# A nanobody on the helices of a Bacillales helix-turn-helix protein

The starting design was a nanobody (VHH) modelled against a largely helical face of a helix-turn-helix conjugative transposon-like domain-containing protein from Bacillales.

Target sequence: MNIIDIRHYVKEAQRGDREKLATLIHQFEPRIRKCLWQTTPAERDDLRQELTLKLIEITLHYDTEKAPTITEFQALLHEKKP

Starting nanobody: EVQLQASGGGFVQPGGSLRLSCAASGATFSIGVMGWFRQAPGKEREFVSAIISRSPRRHYYADSVKGRFTISRDNSKNTVYLQMNSLRAEDTATYYCAWITVPSGSDIYDYWGQGTQVTVSS

Computed backbone of the complex, before any changes:
């Protein structure tokens, strides 16, 4: 298990670094898979795309003065939307 | 192949307006993030604005441009626009458009335009 500096990776992703964005998203893979198992196999690809887009959205919007934990990022994935 | 063509840059006085365009060709996806980054000389590239293809579609802005810039998208033309109003000297930069695609699976791909220069000076 790699421990990454989430604040650093978020900053670099906000500068357009795709590789760091992808690595950041991969830190949430166990949580993503847990969400996917709650849906039908036919819907899992669509759900994975939505979760990935949500993580990108959170990353671009995140205040880098905070150091997010994996738990904090996962909570944002379940945030109610209008 | 996907190609992004950014245009609309130029010279403008403080308080002026410009509209940037980013047209995509060779696209096979409508899903993802399409938006703008900028880099001034001697500074790190930074996020400006993006449209995220989620339901509903989401528009995001860096704090430094909120209320002054408006991003929009014309899906029929595969084009994203950035309307820049109330321009300031600190907005001077090369503006790059980018398309971050999110195909099924865990892969992310990005495409970048060449950039268009915006210079705000009296």

All structures, and all gains or losses in binding, were computed rather than measured. Numbering is sequential along each chain and follows no antibody scheme.

The nanobody's framework lay against target Gln14, Arg15 and Gly16, while CDR1 and CDR2 met the helix bearing target Leu53, Ile56 and Glu57. CDR3 stretched from target Asp45 to Arg18. Each trial mutated the best nanobody so far, called the parent sequence, and was compared with it.

## CDR3 and its neighbouring loops

In trial 1, D110R was predicted to be severely damaging. Asp110 of CDR3 had packed against target Arg18 and formed a salt bridge with it, whereas the mutant could not be placed reliably. Replacing an ion pair with facing positive charges was the likely cause.

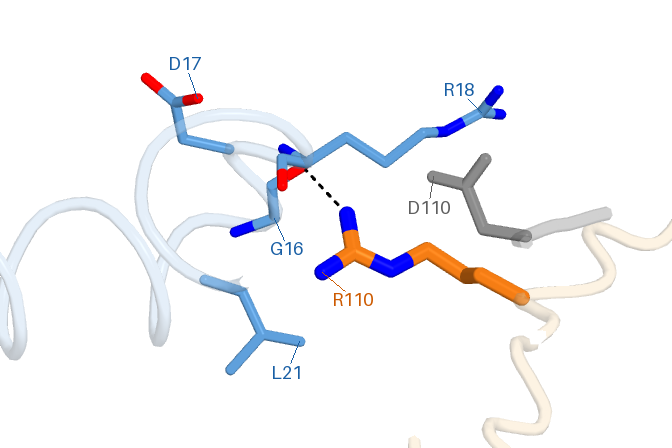
D110R is shown near target Gly16, Asp17, Arg18 and Leu21, with the old side chain gray, the new one orange and target residues blue. Each close-up shows one of several predicted models, with close polar atoms joined by dashes; the text goes by what most predictions agree on, which may be fewer bonds.

Trial 2, I52V+P103G+S104R, outperformed the parent sequence in silico and replaced it. In CDR3, Ser104 had simply rested against target Asp45, but arginine formed a salt bridge there. Binder Val52 kept isoleucine's contacts with target Leu53 and Glu57, and position 103 still grazed target Gln49. In CDR2, Arg58 took over the bridge to target Glu57 from Arg54, which no longer lay near the like charge of target Lys54. Better charge pairing plausibly helped, although no mutation was isolated.

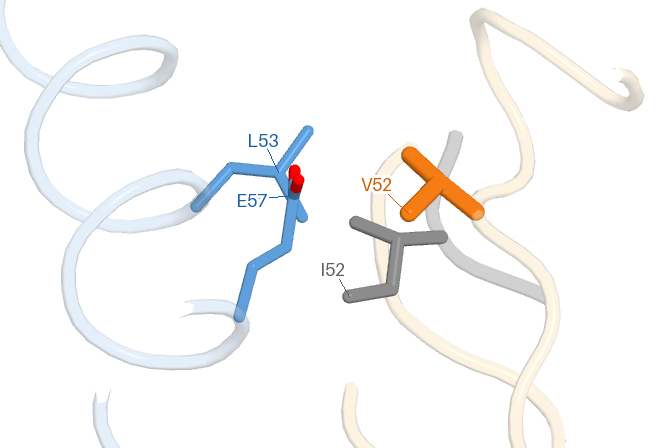
I52V is shown with target Leu53 and Glu57.

Computed binding went up with I31V+S106G in trial 3, and both mutations were kept. Val31 of CDR1 preserved the packing against target Gln49 and Leu53. Gly106 of CDR3 gave up serine's hydrogen bonds to target Arg48 and Thr52, yet binder Arg104 gained a salt bridge to target Asp46. Glycine may have let the loop settle against this acidic patch, though either mutation could have contributed.

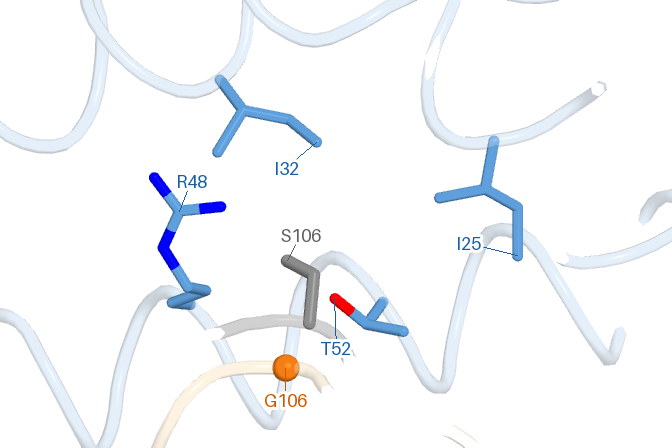
S106G is shown with target Ile25, Ile32, Arg48 and Thr52.

## CDR1 and the helix bearing target Leu53

V31T+V33L+G103L, in trial 4, left computed binding about level and was not adopted. Binder Leu33 reached target Leu60, which valine had only brushed. The more polar Thr31, however, lost the binder's packing at that position against target Gln49 and Leu53, and Leu103 of CDR3 found no substantial contact.

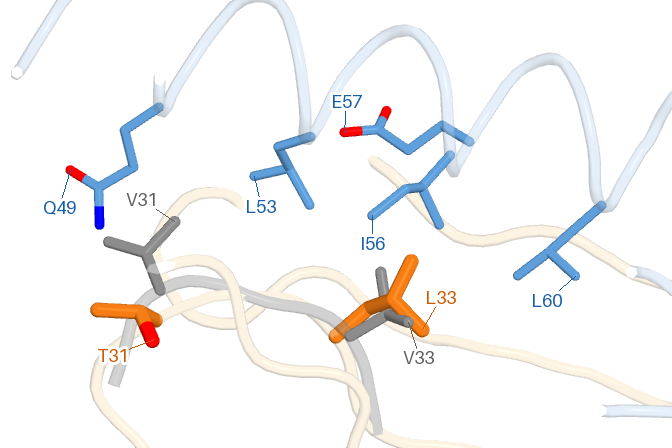
V33L and V31T are shown with target Gln49, Leu53, Ile56, Glu57 and Leu60.

Trial 5 tested V33L alone, which was superior by the score and was carried forward. The longer CDR1 side chain packed against target Leu53 and Leu60, apparently filling hydrophobic space that valine could not span. By inference, one or both of its companions in trial 4 had cancelled this benefit.

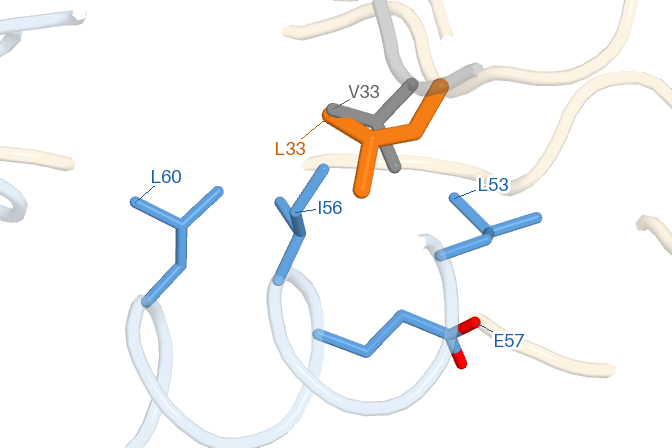
V33L is shown with target Leu53, Ile56, Glu57 and Leu60.

## The margins of CDR1 and CDR2

In trial 6, F29S+R57G was predicted to be tolerated, without a gain that would change the parent sequence. Neither position 29 in CDR1 nor position 57 in CDR2 had a lasting target contact, before or after.

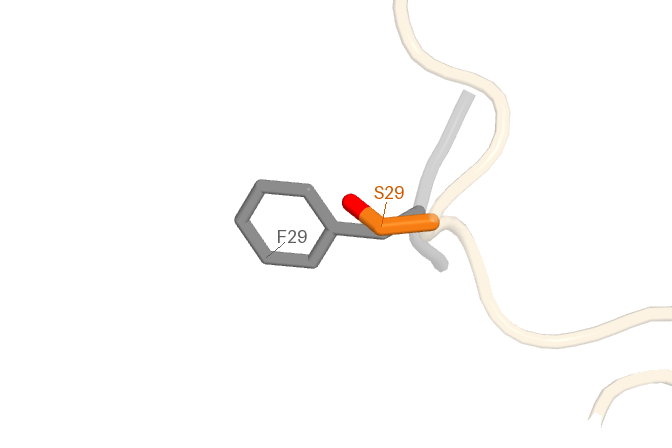
F29S is shown with no target residue close enough to draw.

S53W made little difference in silico in trial 7 and was set aside. Even tryptophan made no persistent contact from this CDR2 position, so its large aromatic surface presumably went unused.

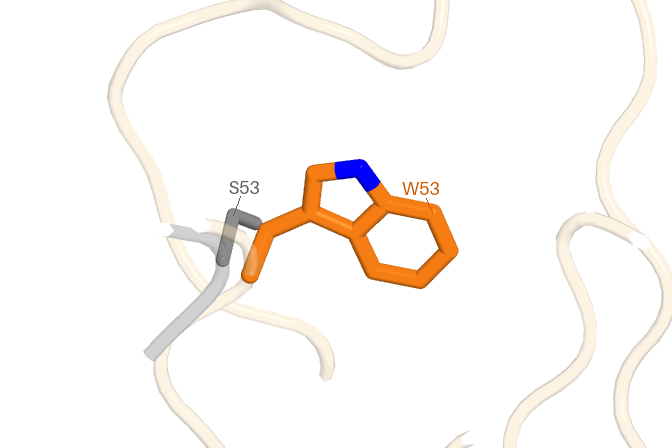
S53W is shown with no target residue in range.

## Across the three loops

Trial 8, G32Y+I108L, was expected to reduce affinity. Ile108 of CDR3 had nestled among target Arg18, Leu21, Ala22, Thr52 and Ile56. Leucine kept most of this packing but lost Thr52 and the backbone hydrogen bond to Arg18, suggesting that side-chain branching mattered. Tyr32 of CDR1 only skimmed target Leu53, as glycine had, but could not be excluded as a cause.

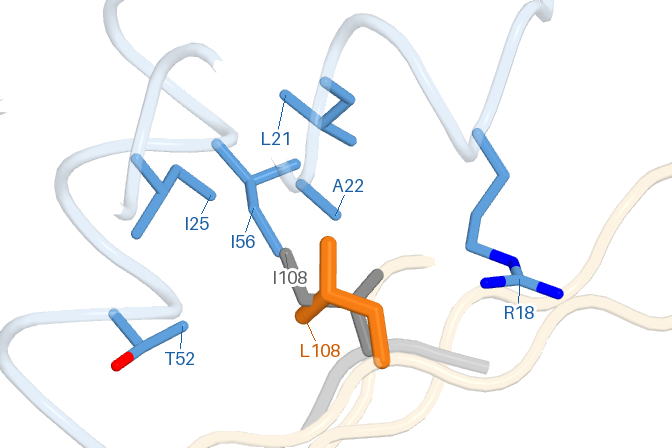
I108L is shown with target Arg18, Leu21, Ala22, Ile25, Thr52 and Ile56.

R58N+G103L underperformed in silico in trial 9. Arg58 of CDR2 had bridged target Glu50 and Glu57 despite the nearby Lys54, whereas the short, neutral asparagine hardly reached Glu57. Binder Leu103 again made only glancing contact. The lost ion pairs offered the simplest explanation, although replacing the CDR3 glycine may also have had a cost.

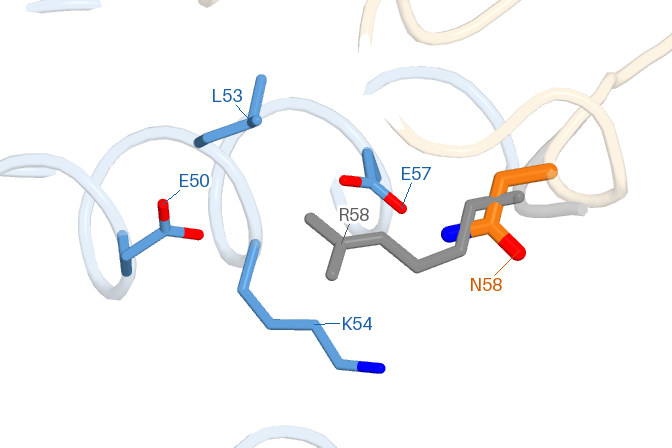
R58N is shown with target Glu50, Leu53, Lys54 and Glu57.

With G32L+D110R in trial 10, computed binding went down sharply. No dependable complex emerged. Binder Gly32 had made little contact, and reversing the charge opposite target Arg18 had been enough to produce this result in trial 1, so the leucine's effect remained unknown.

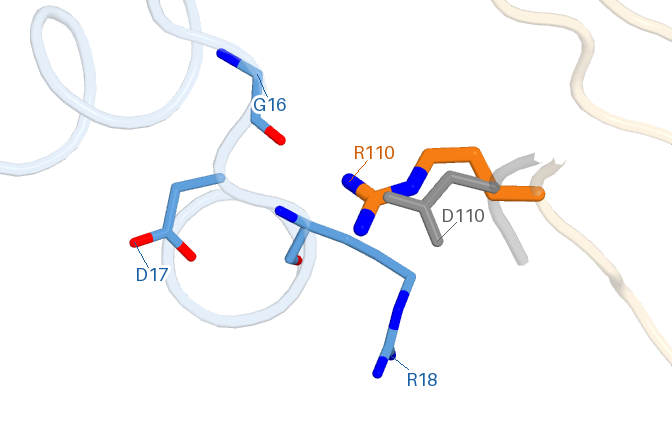
D110R is shown near target Gly16, Asp17 and Arg18, with the variant laid onto the parent's pose.

## The margins of all three loops

Trial 11, P56G, was far inferior by the score. Neither residue at this CDR2 position held a steady target contact, but framework Phe37 and Phe47 lost their packing against target Gln14, and binder Ile108 lost target Ile56. Proline may have restrained the loop in a useful shape, though direct contacts did not explain so large an effect.

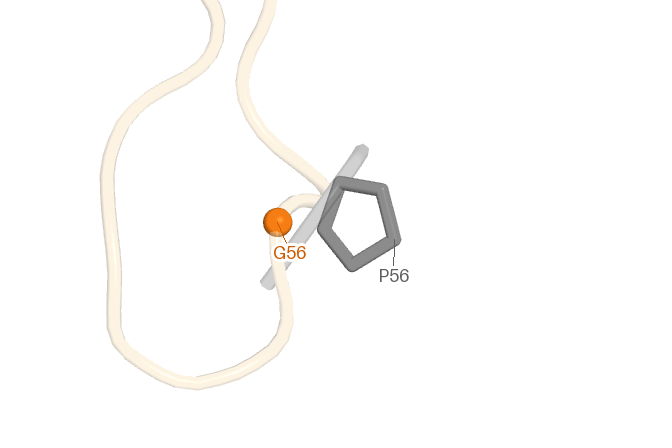
P56G is shown with the old binder laid onto the new pose and no target residue in range.

In trial 12, D107G was predicted to be neutral and was not retained. Binder Ile108 lost its packing against target Arg18, but position 107 itself engaged nothing consistently. Unlike Asp110, this CDR3 aspartate had no salt bridge with the target to lose.

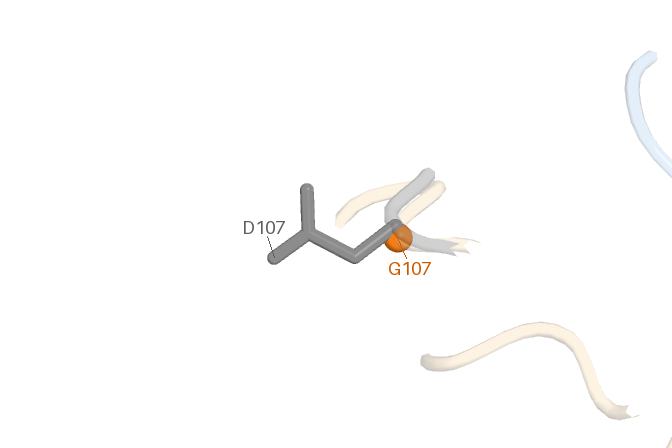
D107G is shown with no target residue near enough to draw.

F29S alone, in trial 13, performed on a par with the parent sequence in silico and was not adopted. As in trial 6, neither side chain settled against the target, suggesting that this CDR1 ring contributed little to recognition.

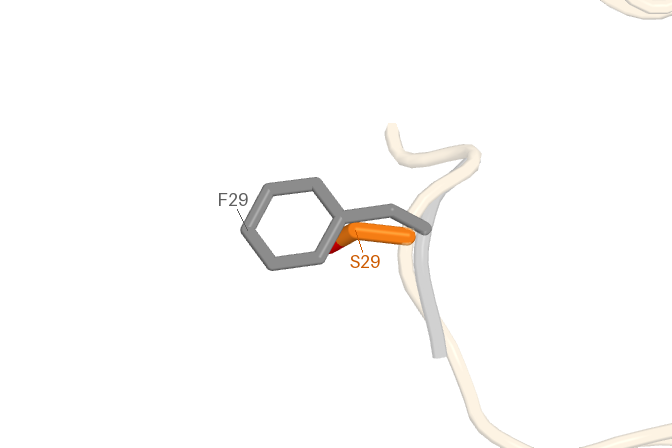
F29S is shown without target residues, none being close enough.

## Around target Ile56 and Asp45

I108R, in trial 14, was expected to reduce affinity greatly. The CDR3 arginine hydrogen-bonded to the backbone of target Arg18 and still touched Leu21, Ala22 and Ile56, but it no longer packed against Arg18 or Thr52. A long, charged side chain probably suited this largely nonpolar site poorly.

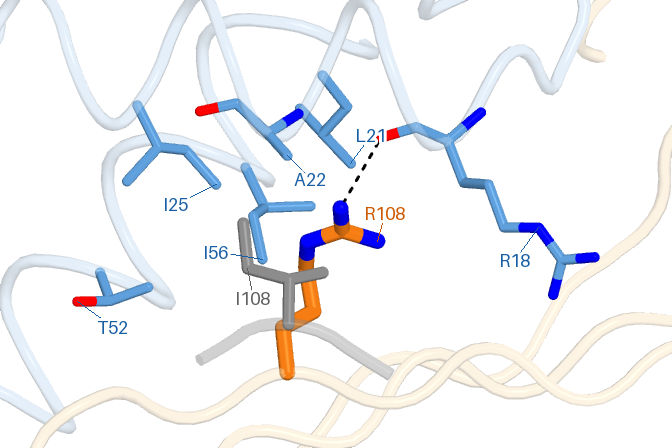
I108R is shown with target Arg18, Leu21, Ala22, Ile25, Thr52 and Ile56.

Trial 15, L33P+I100G, was predicted to be highly damaging. Binder Leu33 had covered target Leu53 and Leu60, and Ile100 of CDR3 had covered target Ile56. The mutant had no trustworthy placement. Both mutations removed hydrophobic bulk, and proline may also have distorted the backbone, but their effects could not be separated.

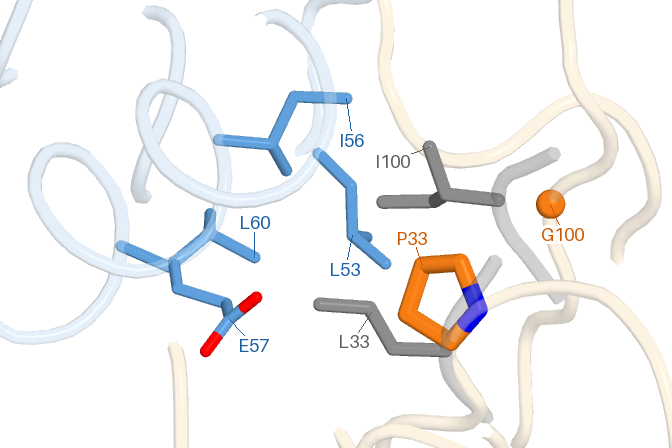
L33P and I100G are shown near target Leu53, Ile56, Glu57 and Leu60, with the variant laid onto the parent's pose.

In trial 16, I100G+R104T underperformed by a wide margin in silico. Binder Gly100 lost contact with target Ile56, while Thr104 still touched target Asp45 but lacked the salt bridges to Asp45 and Asp46. The missing packing, the missing charge or both could have been responsible.

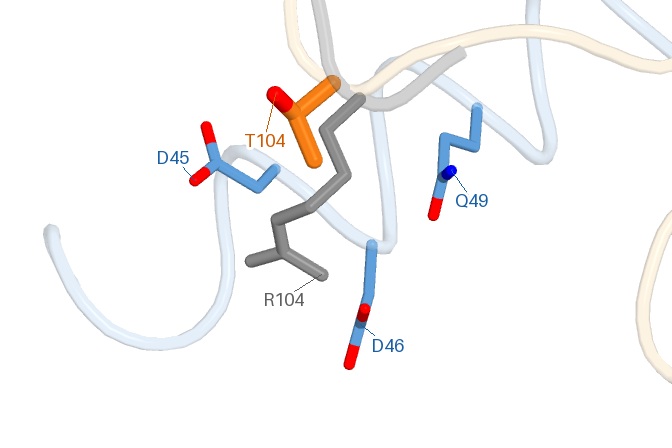
R104T is shown with target Asp45, Asp46 and Gln49.

## The interface as a whole

The best design was that of trial 5, which carried I31V+V33L+I52V+P103G+S104R+S106G. It far outperformed the starting design in silico, and its interface was predicted with confidence.

Final nanobody: EVQLQASGGGFVQPGGSLRLSCAASGATFSVGLMGWFRQAPGKEREFVSAIVSRSPRRHYYADSVKGRFTISRDNSKNTVYLQMNSLRAEDTATYYCAWITVGRGGDIYDYWGQGTQVTVSS

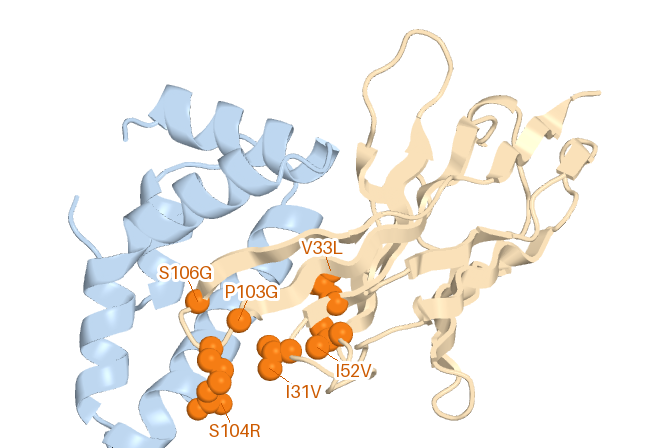
The final complex is shown with the target pale blue, the binder pale orange and side chains that differ from the start as orange spheres.

The predictions favored a hydrophobic centre flanked by complementary charges. At the centre, binder Leu33 reached target Leu53 and Leu60, binder Ile100 covered target Ile56, and binder Ile108 fitted beside target Leu21 and Ala22. The nanobody's Val31 and Val102 added packing against target Gln49 and Leu53. Around them, the favored designs set an aspartate at 110 against target Arg18, an arginine at 104 against target Asp45 and Asp46, and an arginine at 58 against target Glu50 and Glu57. Framework contacts with target Gln14 to Gly16 completed the site, though no framework residue was mutated.

The predictions argued most directly against arginine at binder positions 108 and 110 and against glycine in place of Pro56. Combinations that stripped away central hydrophobic side chains or the bridging arginines also fared poorly, whereas the mutations tried at binder positions 29, 53, 57 and 107 brought no computed advantage.